Side-chain substitutions in a minibinder against a Serratia N-acetyltransferase family protein

A phenylalanine lies among small and aliphatic side chains on the β-strands of the target, an N-acetyltransferase family protein from Serratia. A 73-residue minibinder covers this ring with two helices and pairs its first strand with a strand of the target. All structures and affinity changes described here are computational predictions, and none has been tested by experiment.

Target sequence: MSGSNALSCQVAEVDGLLVGFQALSADDALPPDTADIATFSRLSPKVRGVGSALFPATLAAAKSHGFKHINATIRADNVGGLAYYHKMGFRDYDRLPQVPLSDGTPVDRIKKRFSV

Starting binder: MIILIFNGGKVKYVNKDGEITLPIDDKLAKKLVKAIKKFKENKDDPKSLEELEKVLEKVIKEVKKKIKKFLFK

Co-folded model of the target and the binder:
């Protein structure tokens, strides 16, 4: 069996409410030394710093699994996501032009990479 | 803030006072892995996020139940 499998997931809760998560996965579409990251942070209610609070644990998981890089693939129109990963130390390394959304609208995707 | 760290068949529950590490049920861990995969494959579909959130809430509830049993012994 091939594909993408989650290796670790870090979840934040405030006052009984899930406010965000960050998942680290192995992905066959990426180099074998590179893990993939996905981050969600709830906008309502907004809790500041959720992604920053979760990332140390995600990085520790990447190290424990022997990865040298972490890939983030972000829609080019996701200004907040782009800024977040840059702040965490991710840097641009590729761009996927005109990837269609489910409604057919083409949106570029930016690939950023963190060196573990 | 409470942080739950799911890694290597274990969950670490972390709050301001400390942390505890518990094993996670294999069926629940597999369900979480599957939901994360669906979310990654369907990021543009809000239902995939909703499904992952429901699975995460269920997992968190199970962890809290185990911690509660641990404390009431």

The starting design, which surrounds target Phe21 with its own Phe39, Leu49, Leu52 and Leu56, is the initial running best. All substitutions are in the binder.

The first variant, L4E/F6L/G8V, is expected to reduce affinity greatly. Leu4 and Phe6 originally form backbone hydrogen bonds with target Val11 and Cys9. These bonds pass to binder Ile3 and Ile5, suggesting that the strand slips by one residue, and binder Met1 leaves target Ala12 and Val14. Val8 finds no stable partner.

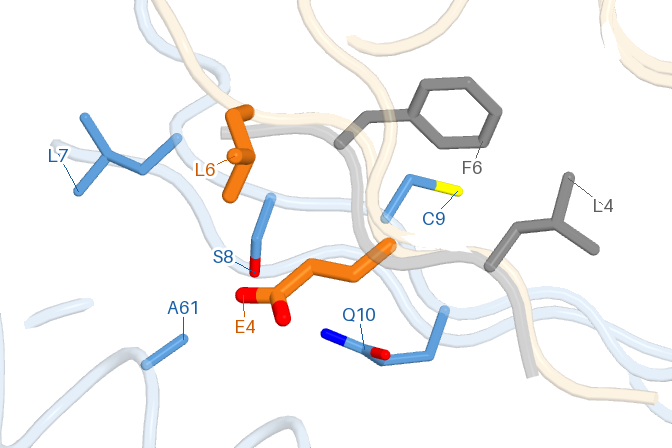
F6L and L4E near target Leu7, Cys9 and Gln10, with the old binder superposed on the new pose, old side chains gray, new ones orange and target residues blue. Dashes in these pictures mark polar contacts in a single prediction; the text counts only contacts that most of the models share.

M1F/L56K/K64I is also predicted to weaken binding sharply. Beforehand, Met1 touches target Ala12 and Val14, Leu56 rests on target Val11, Leu18 and Phe21, and Lys64 pairs with target Glu13. The variant cannot be placed reliably, so its contacts are unknown, but a lysine on that nonpolar patch is a plausible liability.

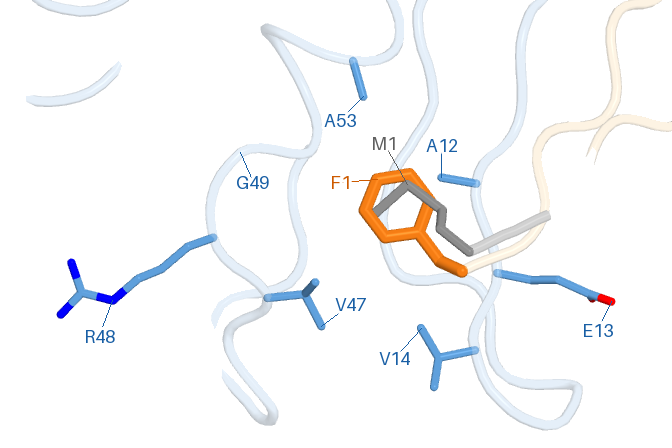
M1F beside target Ala12, Val14 and Val47.

A large loss of affinity is likewise expected from I2V/I5L/L56R, and again no dependable complex emerges. The changes are conservative at Ile2, which pairs with the backbone of target Glu13, and at Ile5, which meets target Gln10 and Ala57. Suspicion therefore falls on the charge at position 56.

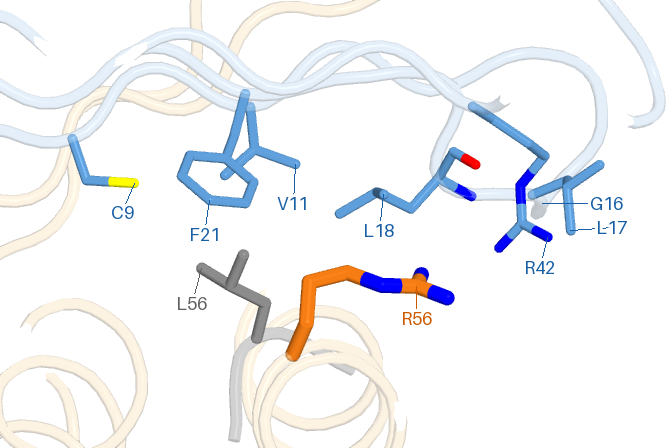
L56R among target Val11, Leu18 and Phe21.

F6I/N7E/I60M is expected to enhance affinity. Ile6, whose branching suits a strand, keeps the backbone bond and packing with target Cys9 but gives up target Ser8 and Val11. Glu7 preserves the hydrogen bond to target His65. Where Ile60 only grazes the surface, the longer Met60 lies against target Glu13 and Leu18, which may contribute to the gain. All three substitutions enter the running best.

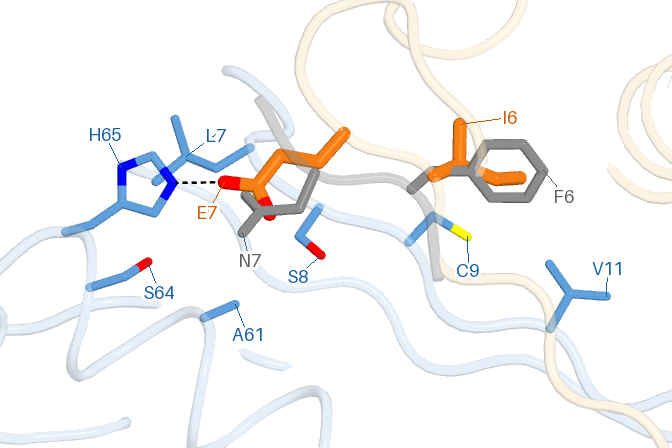
F6I and N7E alongside target Ser8, Cys9 and His65.

With I2V/K37E/L56S, predicted affinity falls steeply. Val2 retains the strand pairing, but Glu37 loses the hydrogen bond from Lys37 to the backbone of target Ser2. The small, polar Ser56 scarcely reaches target Val11 and Leu18 and loses target Phe21, probably leaving the patch poorly covered.

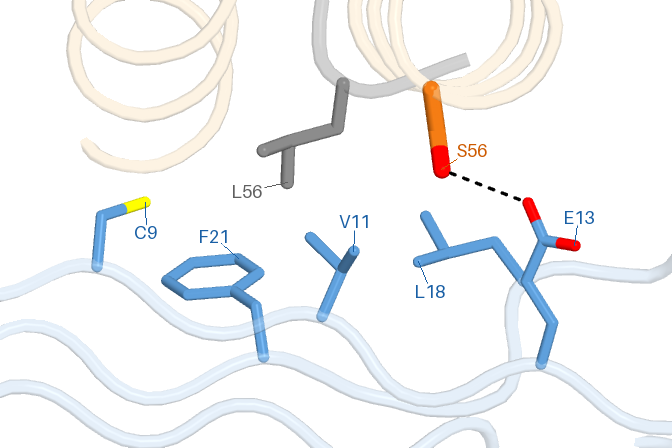
L56S facing target Val11, Leu18 and Phe21.

L4M/E41K/E53N leaves expected affinity essentially unchanged and is not kept. Met4 adds packing against target Glu13, Lys41 loses contact with target Met1, and Asn53 gives up the salt bridge to target Arg42 while still touching target Leu18. Either that bridge matters little or the gains offset it.

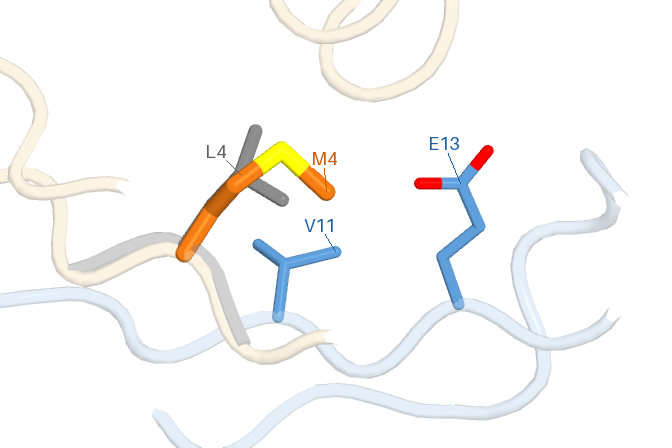
L4M next to target Val11 and Glu13.

I3Q/L4I/E53Q is expected to reduce affinity substantially. Gln3 still touches target Leu54 and Ile4 still pairs with target Val11, whereas Gln53 largely withdraws from target Leu18 and Arg42. An amide against leucine may be unfavorable, but these modest changes do not fully explain so large a loss.

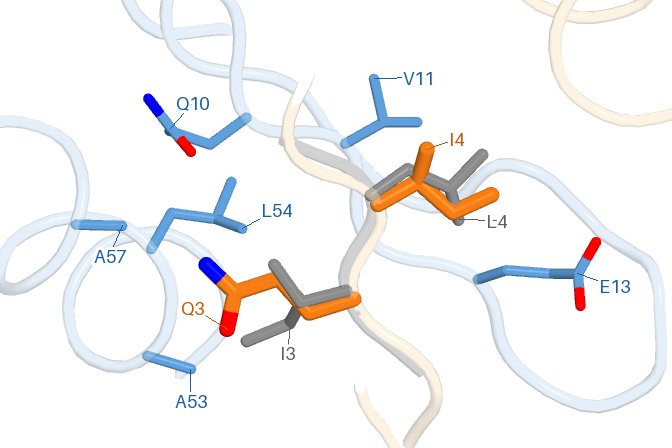
I3Q and L4I near target Val11, Ala53 and Leu54.

Much weaker binding is predicted for I3L/I6Y/E7K. Position 3 shifts from target Leu54 to Ala12. Tyr6 keeps its backbone bond to target Cys9 but no longer packs there, and Lys7 hydrogen-bonds to target Ser64 instead of His65. The bulky, more polar tyrosine may fit badly, although its effect is not isolated.

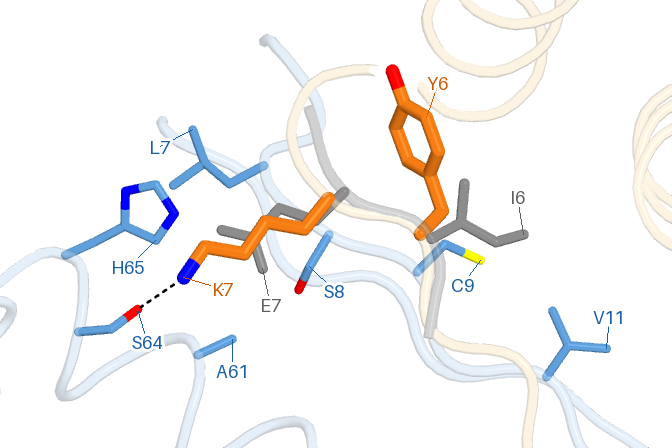
E7K and I6Y beside target Cys9, Ser64 and His65.

M1Q/E41L/M60E is expected to reduce affinity severely. Gln1 abandons the nonpolar cluster of target Ala12, Val14 and Val50, and Leu41 loses target Met1. Glu60 brings a negative charge close to target Glu13, where repulsion is likely. Binder Leu49 and Leu56 also disengage from target Phe21.

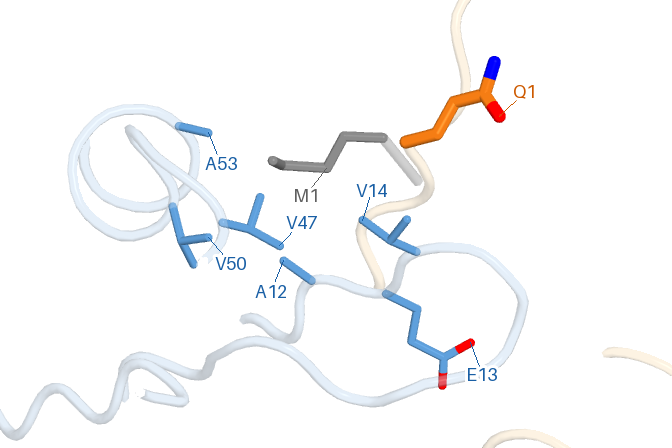
M1Q near target Ala12, Val14 and Val50.

For I3L/K40M/E53I, the expectation is enhanced affinity. Lys40 forms salt bridges with target Asp27 and Asp36; Met40 gives these up, stays against target Ser25 and Asp36, and extends to target Ile37 and Ala38. Binder Lys43 now pairs with target Asp36. Ile53 exchanges target Leu18 and Arg42 for the ring of target Phe40, and Leu3 again moves to target Ala12. Nonpolar packing seems to repay the lost charge pairs, and the three substitutions are carried forward together.

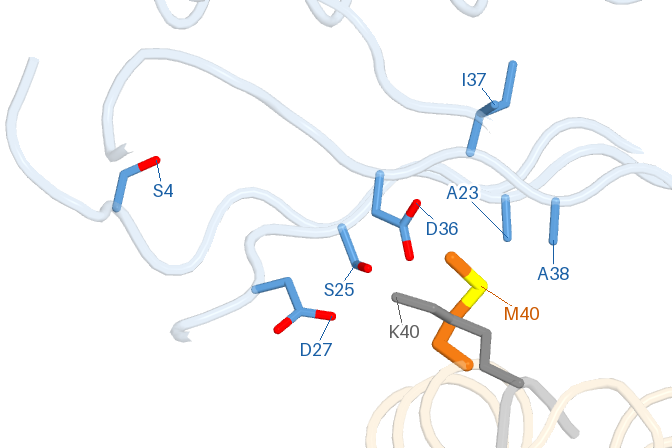
K40M over target Ser25, Asp27, Asp36 and Ala38.

Against this new running best, I2H/M40F/L52F is expected to reduce affinity. His2 adds packing on target Glu13, Phe52 stays on target Phe21, and the ring at binder position 40 reaches further, to target Ala23 and Leu24. Binder Lys43 loses target Ala38, but the contacts otherwise offer little explanation.

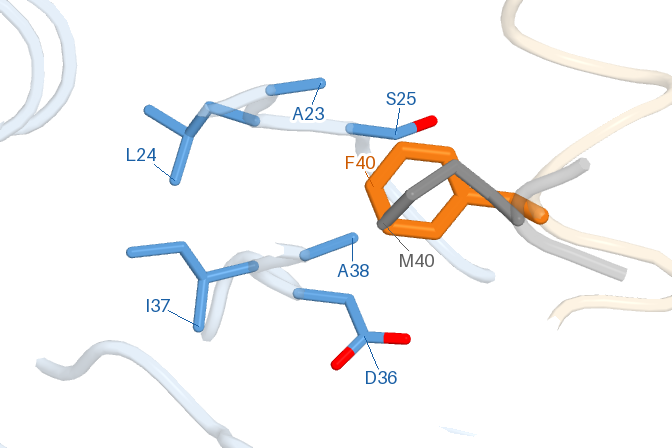
M40F against target Ala23, Leu24, Ser25 and Ala38.

I36K/F39V/D44A brings a large drop in predicted affinity. Lys36 gains contact with target Cys9, but the short Val39 loses target Phe21 and Ala38. Ala44 forfeits both the packing of Asp44 on target Leu101 and its salt bridge with target Arg109. Binder Met40 also sheds most of its contacts, suggesting that this end of the helix loosens.

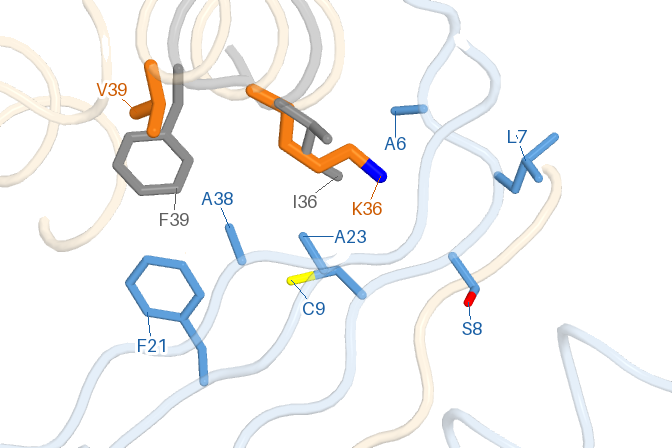
I36K and F39V near target Cys9, Phe21 and Ala38.

E7K/F39N/M60A is expected to lower affinity. Lys7 remains on target Ser8 without the hydrogen bond to target His65. Asn39 only brushes target Phe21 and Ala38, and Ala60 lacks methionine's reach toward target Glu13 and Leu18. Each substitution removes an interaction, so the cost may be shared.

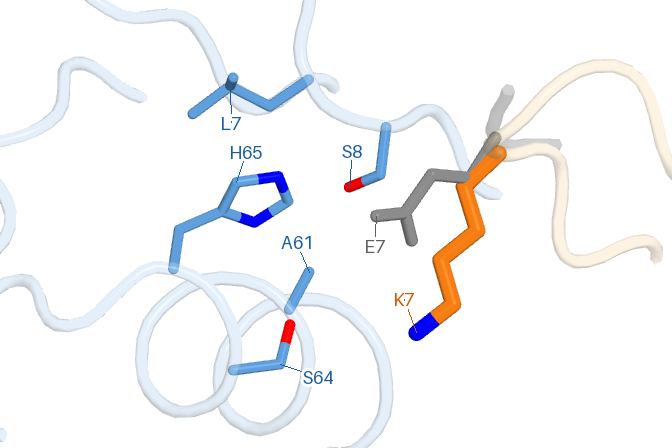
E7K beside target Ser8, Ser64 and His65.

Reduced affinity is also predicted for L3N/I5S/F39M. Met39 preserves the contacts with target Phe21 and Ala38, which points toward the strand as the cause. There Asn3 hardly engages target Ala12, and Ser5 replaces packing on target Gln10 and Ala57 with a hydrogen bond to that glutamine, apparently a poor exchange.

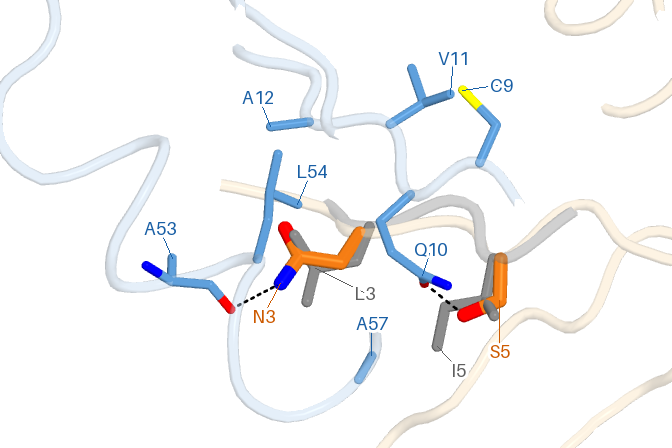
L3N and I5S along target Gln10, Ala12 and Ala57.

I2V/L49F/L56A is expected to reduce affinity greatly. Val2 keeps its backbone bond, and Phe49 still meets target Phe21 and Phe40. Ala56, however, surrenders nearly all of leucine's packing on target Cys9, Val11, Leu18 and Phe21. Since alanine is nonpolar, size probably matters here as well as hydrophobicity.

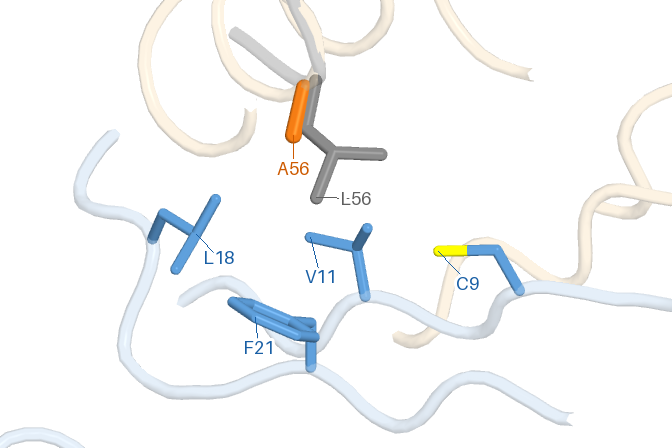
L56A opposite target Cys9, Val11, Leu18 and Phe21.

Little change in affinity is expected from L4Y/E7L/V33R, so the running best stands. Tyr4 adds packing on target Val11 and Glu13 and a hydrogen bond to the latter, while Arg33 reaches target Ala6. Leu7 loses the hydrogen bond to target His65. These effects may cancel, or each may be small.

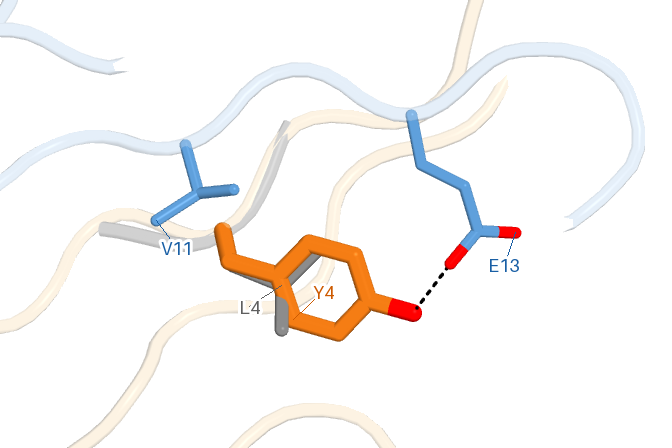
L4Y beside target Val11 and Glu13.

The best design overall carries I3L/F6I/N7E/K40M/E53I/I60M. Its interface is modelled with confidence, and it is expected to bind more tightly than the starting design.

Final binder: MILLIIEGGKVKYVNKDGEITLPIDDKLAKKLVKAIKKFMENKDDPKSLEELIKVLEKVMKEVKKKIKKFLFK

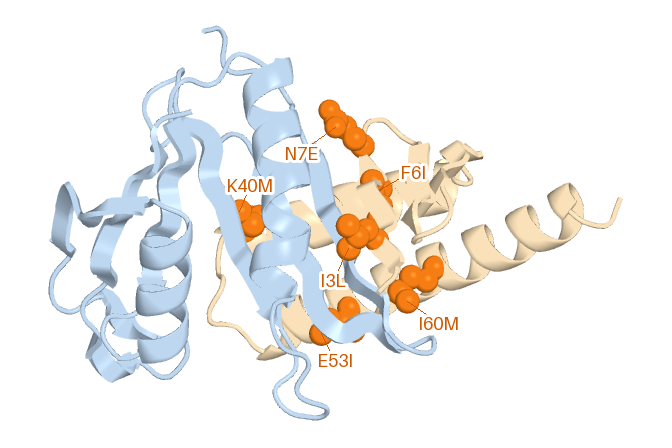
The final complex, with the target pale blue, the binder pale orange and the side chains that differ from the start as orange spheres.

The predictions favor a binder whose first strand stays in register, with positions 2, 4 and 6 bonded to the backbone of target Glu13, Val11 and Cys9. The preferred strand is nonpolar at positions 1, 3 and 5, with isoleucine at 6 and glutamate at 7 near target His65. Position 4 appears to tolerate methionine or tyrosine.

On the helices, they favor leucine at position 56 over target Val11, Leu18 and Phe21, a large hydrophobe at 39, methionine at 40 and 60, and aliphatic residues at 49, 52 and 53. Binder Lys43, Asp44, Glu57 and Lys64 supply the surrounding salt bridges. Because the substitutions come in groups, each preference remains an inference. The clearest thing to avoid is a charged or small residue at 56, followed by a short side chain at 39, an acid beside target Glu13, and polar replacements at 1, 3 and 5.